# Reading a Nanobody Interface, One Swap at a Time

A tryptophan presents its broad indole ring from a strand of our target, a peptidase inhibitor family I36 protein. Our binder, a 114-residue nanobody, sits over that ring. All structures and binding effects here come from computation, not from experiments at the bench.

Target sequence: MSARTKISLGLAAAALATGLAWPAAAVPATGSAAVAAECGVRSDGKLWCGNRAGAKGYAHRSYGSAVRGPLNTGFSWFQCWGRGDNHPGGNNVWYWTQLDNGQWGNVPAVDVHTSVDPAPGLREC

Starting binder: QVQLVESGGGLVQAGGSLRLSCAASGSISSTSVMGWYRQAPGKQRELVAAILSDGLTNYADSVKGRFTLSRDNAKNTVYLQMNSLKPEDTAVYYCNVAGEETYWGQGTQVTVSS

The predicted pose of the binder on its target:
């Protein structure tokens, strides 16, 4: 029987309060470490990072431009970044990549699992 | 100018194996990503696998566990070992080098008969 002292012990009185022992710090760390290990600029000068499966690449840095193809895989490489229209991610950063159909397109940063946009070390284009 | 020469395609029965090779003639950047795309009749071209110079690879889900991509940096050559082939792997396979410029091979046919 593990001594979680249980996060859940109901209301675990007296600071045994489950999630309050700063468990937020413990819980959030589990996913972040995995993401950080996979996302970053590599020896090829490209950002290799997770992305939303089904993300679309656009002809320009704008949702109003033609879709050039998809990123159906959840891990991709991005050659450079640039500023364009704002997107739902709250910034204007777009990443230039070769899409899964071999075409090239601009992917809004909201669809790329970076922790900071633009990704540190990636060149601007 | 870089030219990509593919080899190793052909006809094979389901469950069989093939090894594709792609050699780049000319100078390519050590930061280029090399890999393979394929296109079956009536379908869009799709990524199969890609590898960068330090060995980091990405595979399409449909080929994970069956295909292995490797790279010989001294020869600017990539190898795609295709095991447990299925009829749905039938396609023209194109070598690709992606860096500041993108280069494509002419394609090599892989046909998997049932």
């Amino acid at each position: 029987m593990s001594a979680r002292t249980k996060i859940s012990l109901g209301l675990a009185a007296a600071a045994l309060a489950t999630g309050l022992a700063w468990p937020a710090a413990a819980v959030p760390a589990t996913g972040s470490a995995a993401v950080a290990a996979e996302c970053g600029v590599r020896s090829d000068g490209k950002l290799w990072c997770g992305n939303r499966a089904g993300a679309k690449g656009y002809a320009h840095r704008s949702y109003g431009s033609a879709v050039r193809g998809p990123l159906n895989t959840g891990f991709s490489w991005f050659q450079c970044w640039g500023r364009g229209d704002n997107h739902p991610g709250g910034n204007n950063v777009w990443y230039w990549t070769q899409l899964d159909n071999g075409q090239w397109g601009n992917v809004p940063a909201v669809d790329v699992h970076t922790s900071v946009d633009p990704a540190p070390g990636l060149r601007e284009c | 100018q870089v030219q990509l020469v593919e080899s190793g395609g052909g006809l094979v029965q389901a469950g069989g194996s093939l090894r594709l090779s792609c050699a780049a003639s000319g100078s390519i950047s050590s930061t280029s990503v090399m890999g393979w795309y394929r296109q079956a009749p009536g379908k869009q071209r799709e990524l199969v696998a890609a590898i960068l110079s330090d060995g980091l690879t990405n595979y399409a889900d449909s080929v994970k566990g069956r295909f292995t991509l490797s790279r010989d940096n001294a020869k600017n050559t990539v190898y795609l070992q295709m095991n447990s082939l299925k009829p749905e792997d039938t396609a023209v396979y194109y070598c690709n080098v992606a860096g500041e410029e993108t280069y494509w091979g002419q394609g090599t046919q892989v046909t998997v008969s049932s």

Numbering runs sequentially along each chain and follows no antibody scheme. The tryptophan is target Trp77, initially covered by binder Val33, Leu47 and Ala50. Nearby, the binder's CDR2 loop lies against target Arg42, Asp44 and Trp48, while its framework Tyr37 hydrogen-bonds to target Gln98. Each candidate makes one swap in the current lead, the best design so far, and is compared with it.

## Candidate 1: N58S

The N58S variant shows reduced predicted binding. Asn58, in the binder's CDR2, hydrogen-bonds to the backbone of target Phe75, whereas the serine version cannot be placed reliably on the target. Serine is also polar, but may be too short to reach that backbone. The starting design remains the current lead.

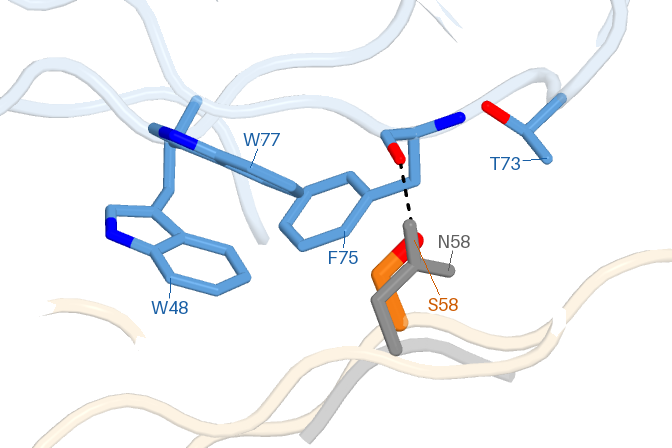
N58S, with the old side chain in gray, the new one in orange, and target Trp48, Thr73, Phe75 and Trp77 in blue. Throughout, dashed lines are the polar contacts of just the one model drawn; the text counts only contacts that most of the models share.

## Candidate 2: A98P

Carrying A98P, the binder is expected to attach more firmly. Ala98 in CDR3 only grazes target Lys46, Gln98 and Trp104, but proline rests against target Trp77 and Trp104. Its ring suits aromatic faces and restrains the backbone, which plausibly explains the gain.

Binder Thr31 also gains contact with target Ser43, while hydrogen bonds from binder Thr31, Asn96 and Gly99 to target Lys46, Gln98 and Gln79, respectively, drop out. A98P is carried forward.

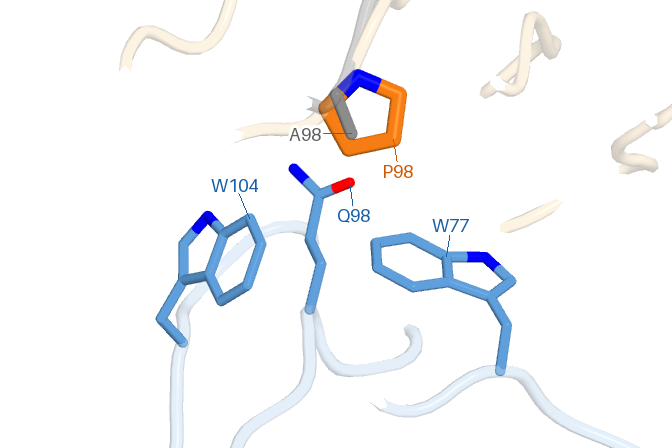
A98P beside target Trp77, Gln98 and Trp104.

## Candidate 3: T102L

The predicted binding outlook for T102L is strongly negative. In the current lead, CDR3 Thr102 lightly brushes target Gln98 and Trp104. Leucine removes its hydroxyl and adds bulk, and no convincing complex emerges. Room may be limited here, though such faint contacts explain little. Threonine stays.

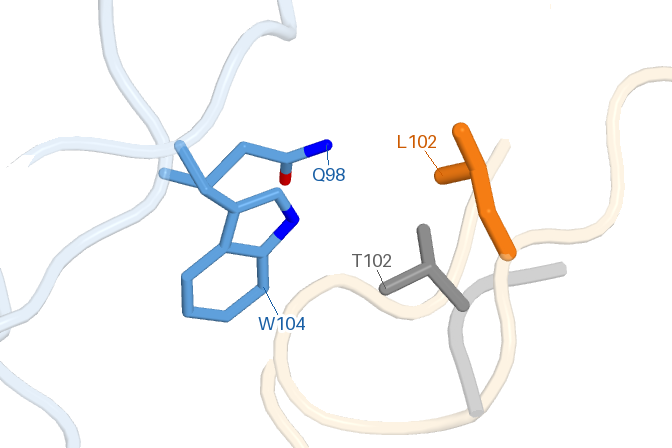
T102L laid onto the earlier design's pose, with target Gln98 and Trp104.

## Candidate 4: N58W

With N58W installed, the nanobody is predicted to be a far inferior binder. The swap removes the amide that bonds to the backbone of target Phe75, and the binder's placement becomes uncertain. Since both a smaller and a larger residue lose ground, asparagine's particular reach and polarity probably matter. We keep it.

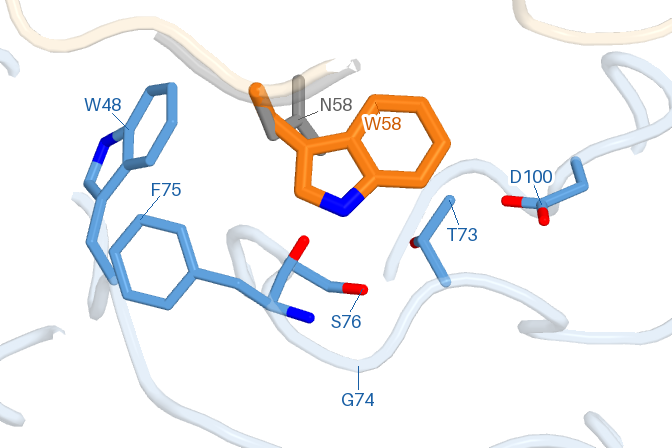
N58W superimposed on the earlier pose, near target Trp48, Thr73, Phe75 and Asp100.

## Candidate 5: G99P

Predicted affinity for the G99P variant goes down sharply. Gly99 in CDR3 only skims target Gln79 and Trp104, yet with proline there is no dependable binding arrangement. The loop may need glycine's small size or backbone freedom right after binder Pro98. The swap is dropped.

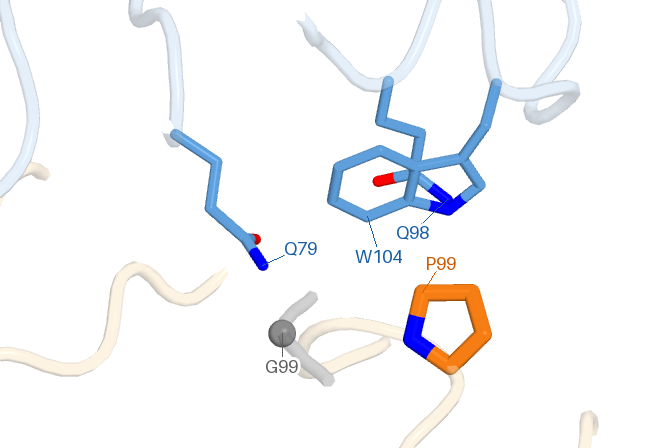
G99P laid onto the earlier pose, with target Gln79, Gln98 and Trp104.

## Candidate 6: L52N

Modelling L52N suggests much better binding. Leu52 in CDR2 presses against target Arg42, Asp44 and Trp48. Asparagine keeps the contacts with Asp44 and Trp48 and adds a hydrogen bond to Asp44. The likely lesson is that a carboxylate prefers a hydrogen-bond donor to a hydrocarbon neighbor.

Elsewhere, binder Asp54 gains a hydrogen bond to target Ser43, and binder Asn58 settles against target Phe75. Binder Thr31 and Val33 lose contact with target Ser43 and Trp48, respectively, and the salt bridge from binder Glu100 to target Arg123 disappears. The current lead now carries A98P and L52N.

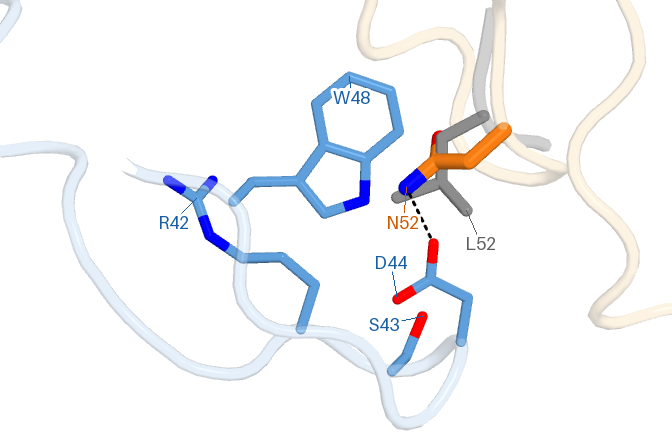
L52N among target Arg42, Ser43, Asp44 and Trp48.

## Candidate 7: V33L

The V33L variant shows greatly reduced binding in the prediction. Val33 in CDR1 nestles against target Lys46 and Trp77, while the leucine version finds no clear fit. Both are hydrophobic, but leucine branches one carbon farther from the backbone, so shape is the probable difficulty. Valine stays.

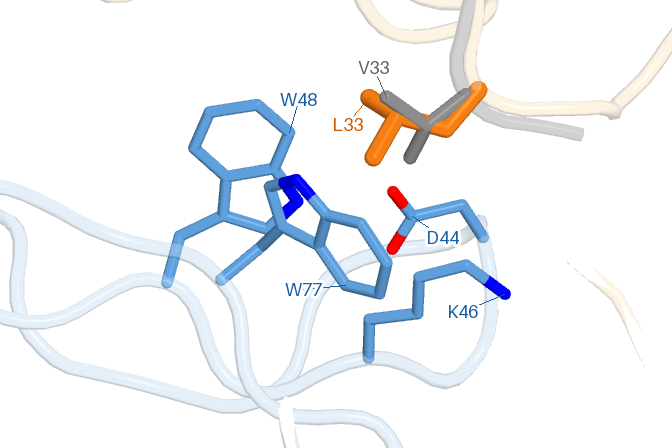
V33L superimposed on the earlier pose, with target Asp44, Lys46, Trp48 and Trp77.

## Candidate 8: T31F

Carrying T31F, the binder is expected to attach far less firmly. Thr31 in CDR1 lies against target Asp44. With phenylalanine the binder docks differently, and the ring meets target Glu124 instead. A bulky side chain may not fit beside the original loop, and the swap is discarded.

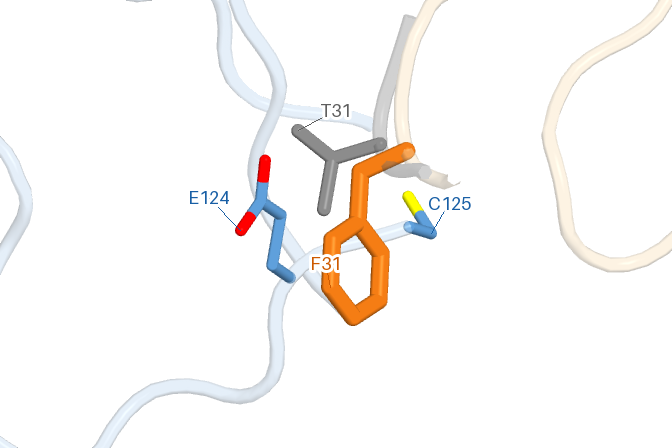
T31F with target Glu124 and Cys125, the old binder laid onto the new pose.

## Candidate 9: L56V

For L56V, the computed binding outlook is decidedly negative. Leu56 in CDR2 spans target Arg42, Trp48 and Phe75, where aromatic rings and arginine's aliphatic stem offer a nonpolar surface. Valine yields no trustworthy complex, perhaps because it is too short to cover this patch. Leucine is retained.

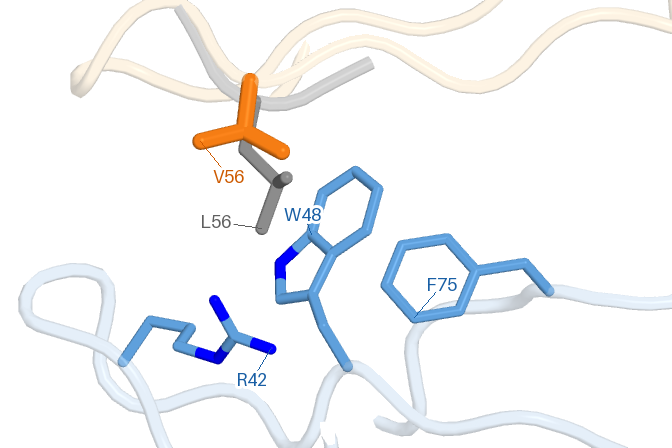
L56V laid onto the earlier pose, with target Arg42, Trp48 and Phe75.

## Candidate 10: N96Q

With N96Q installed, the design is predicted to bind much more poorly. In the current lead, CDR3 Asn96 once again hydrogen-bonds to target Gln98. Glutamine bonds instead to target His60, in a different binding arrangement. The amide is preserved, so the extra methylene probably spoils the original geometry. Asparagine stays.

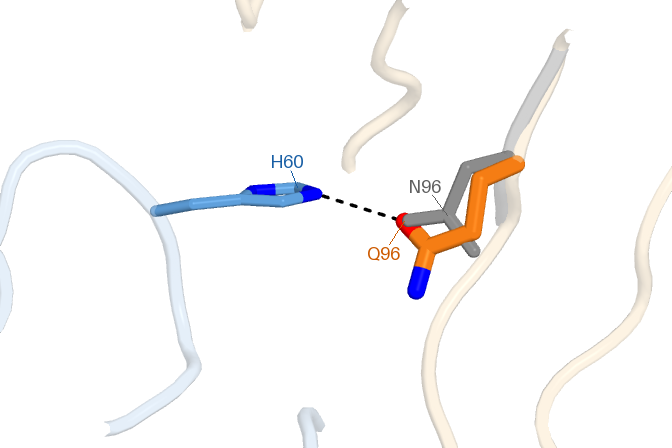
N96Q with target His60, the old binder superimposed on the new pose.

## Candidate 11: N96T

Predicted affinity for the N96T variant falls steeply. Where asparagine bonds to target Gln98, threonine leaves the complex poorly defined. Its hydroxyl can form hydrogen bonds, but sits closer to the backbone and may not reach the same partner. The current lead stands.

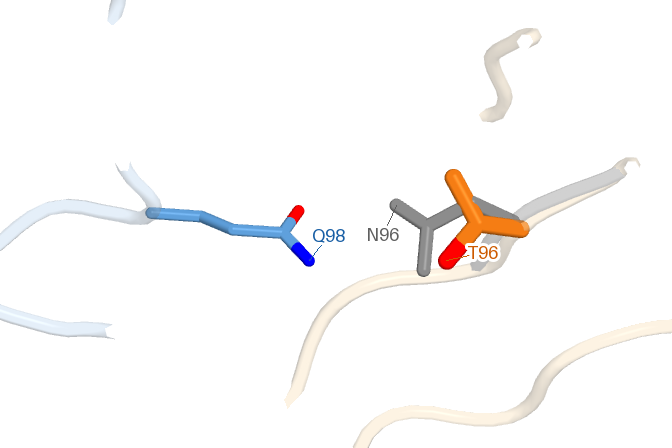
N96T laid onto the earlier pose, with target Gln98.

## Candidate 12: T57N

Modelling T57N suggests essentially unchanged binding. Threonine and asparagine at this CDR2 position both make only glancing contact with target Trp48 and Phe75. A residue can apparently contribute little even when both its neighbors engage the target. With no clear gain, the swap is not adopted.

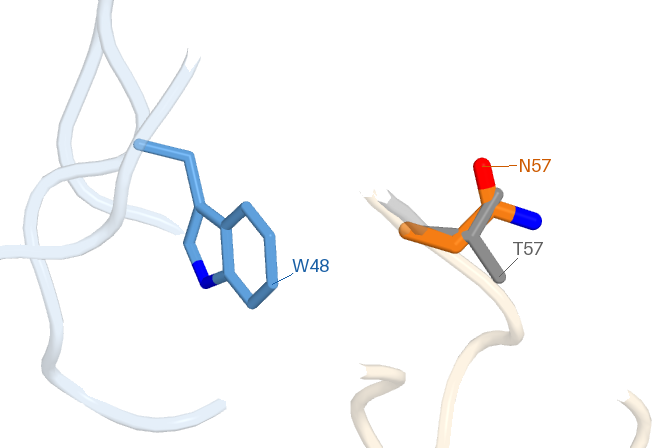
T57N near target Trp48.

## Candidate 13: T31K

The T31K variant shows much weaker computed binding. Lysine might seem a natural partner for target Asp44, which threonine contacts, but the binder takes another orientation and the lysine lies against target Glu124. As with phenylalanine, size seems to be the obstacle, despite the complementary charge. Threonine stays.

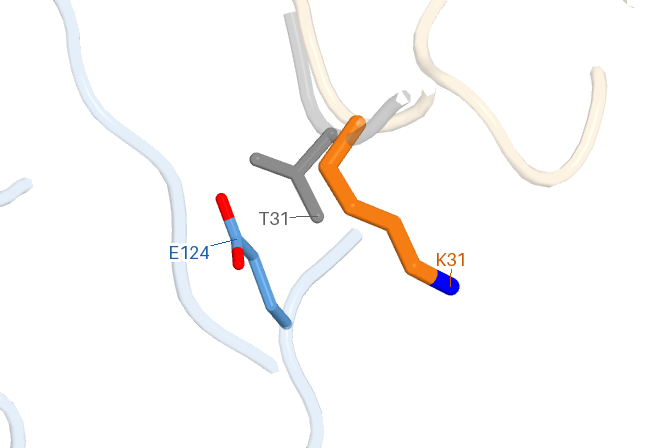
T31K with target Glu124, the old binder laid onto the new pose.

## Candidate 14: V33P

Carrying V33P, the binder is predicted to hold the target far more loosely. Valine's contacts with target Lys46 and Trp77 give way to a different docking, with proline against target His60 and Arg61. Proline lacks both valine's branched shape and a backbone NH, and either loss could unsettle the fit. We keep valine.

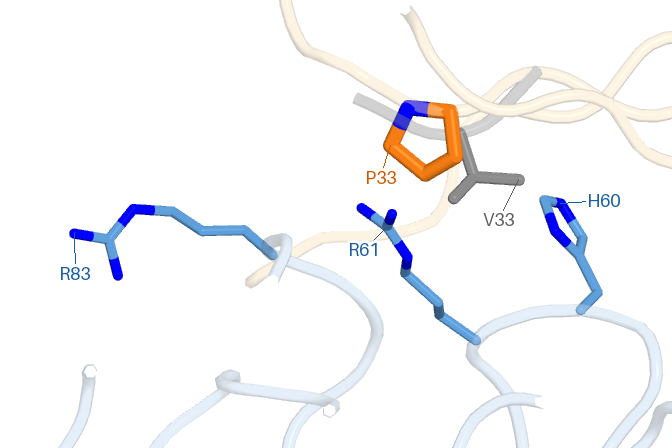
V33P with target His60, Arg61 and Arg83, the old binder superimposed on the new pose.

## Candidate 15: N52M

The modelled binding outlook for N52M is heavily negative. Methionine cannot replace asparagine's hydrogen bond to target Asp44. The binder shifts, and the new side chain meets target Trp96 and Cys125. Binder Asp54 and Thr102 lose their hydrogen bonds to target Ser43 and Trp104, respectively, and binder Asn58 no longer rests on target Phe75. Like the original leucine, methionine is probably too nonpolar for this spot, so asparagine remains.

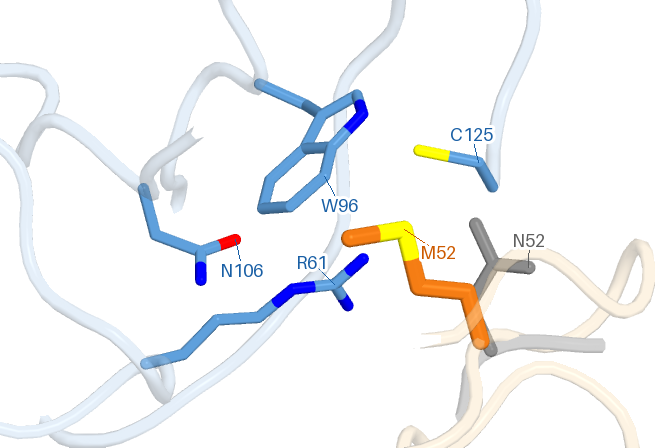
N52M with target Arg61, Trp96, Asn106 and Cys125, the old binder laid onto the new pose.

## Candidate 16: Y59T

With Y59T installed, the nanobody is expected to be a roughly equivalent binder. Tyr59 in CDR2 hardly reaches target Thr73, and the same is true of threonine. The ring appears to add little at this edge of the interface. The current lead is unchanged.

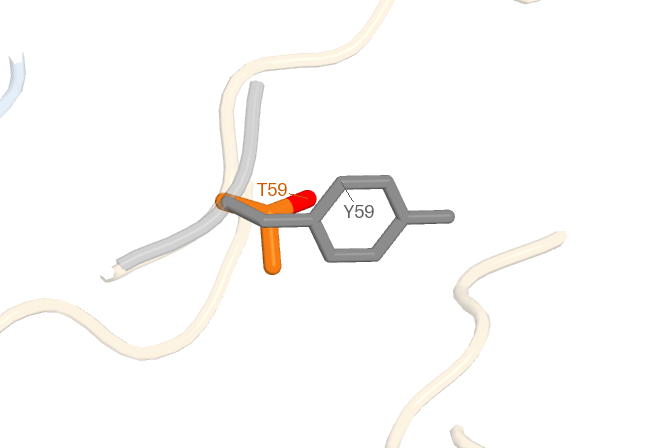
Y59T, with no target residue close enough to be drawn.

## Candidate 17: G99V

Predicted affinity for the G99V variant drops a long way. Valine, like glycine, only brushes target Trp104, so the local contacts do not explain the result. Farther off, binder Val33 gains contact with target Trp48, but binder Tyr37 loses its hydrogen bond to target Gln98. Taken with G99P, this suggests that replacing glycine strains CDR3 and disturbs the wider fit. Glycine stays.

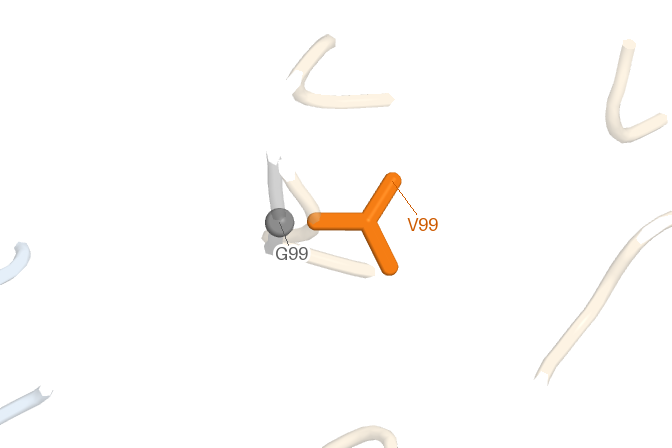
G99V, with no target residue near enough to appear.

## Candidate 18: N96Y

Modelling N96Y suggests far poorer binding. A large phenolic ring replaces the amide that bonds to target Gln98, and no reliable placement results. Glutamine, threonine and tyrosine can all form hydrogen bonds, so this position seems to need asparagine's dimensions as well as its polarity. The swap is dropped.

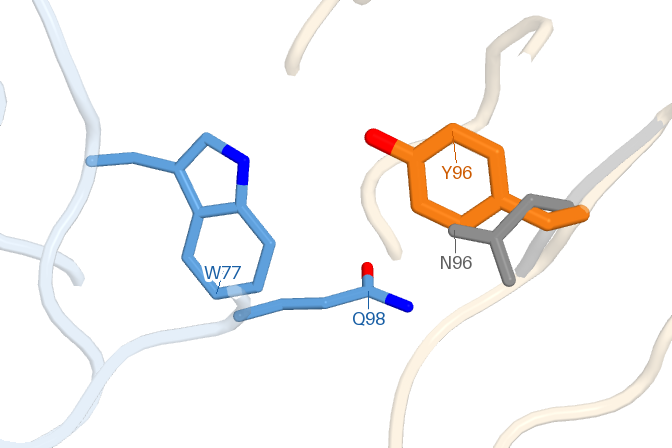
N96Y laid onto the earlier pose, with target Trp77 and Gln98.

## Candidate 19: V33I

The V33I variant shows about the same predicted binding. Isoleucine preserves valine's contacts with target Lys46 and Trp77 and also reaches target Trp48. Unlike leucine and proline, it shares valine's branching at the beta carbon, which may be why it is tolerated. The added contact brings no clear benefit, and valine stays.

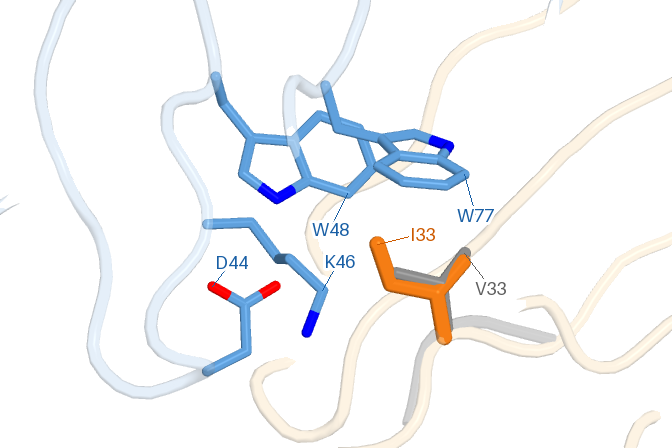
V33I among target Asp44, Lys46, Trp48 and Trp77.

## The resulting design: A98P with L52N

The best design overall is candidate 6, which carries A98P and L52N. It is predicted to bind far better than the starting nanobody, and its interface is modelled with confidence.

Final binder: QVQLVESGGGLVQAGGSLRLSCAASGSISSTSVMGWYRQAPGKQRELVAAINSDGLTNYADSVKGRFTLSRDNAKNTVYLQMNSLKPEDTAVYYCNVPGEETYWGQGTQVTVSS

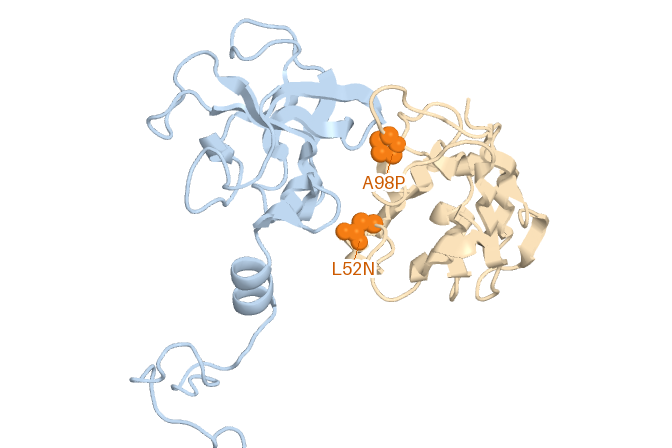
The whole final complex, with the target in pale blue, the binder in pale orange, and the A98P and L52N side chains as orange spheres.

## What this target wants from a binder

The predictions favor well-fitted nonpolar side chains over the target's aromatic residues. That means proline at binder position 98 against target Trp77 and Trp104, valine or isoleucine at 33 against target Lys46 and Trp77, and leucine at 56 across target Arg42, Trp48 and Phe75.

For the polar contacts, they favor asparagine at binder positions 52, 58 and 96, bonding respectively to target Asp44, the Phe75 backbone and Gln98. Binder Asp54 and Thr102 add hydrogen bonds to target Ser43 and Trp104. The binder's framework residues Tyr37, Gln44, Leu47 and Trp104 meet the target stretch from Gln98 to Gly102, although no swap tests them.

Binder positions 57 and 59 each tolerate the one alternative tried. Elsewhere, the predictions argue against bulky residues at 31, leucine at 33 or 102, proline at 33, hydrophobic residues at 52, shortening Leu56, resizing Asn58 or Asn96, and replacing Gly99. On this surface, they favor matching a side chain's length and branching as carefully as its chemistry.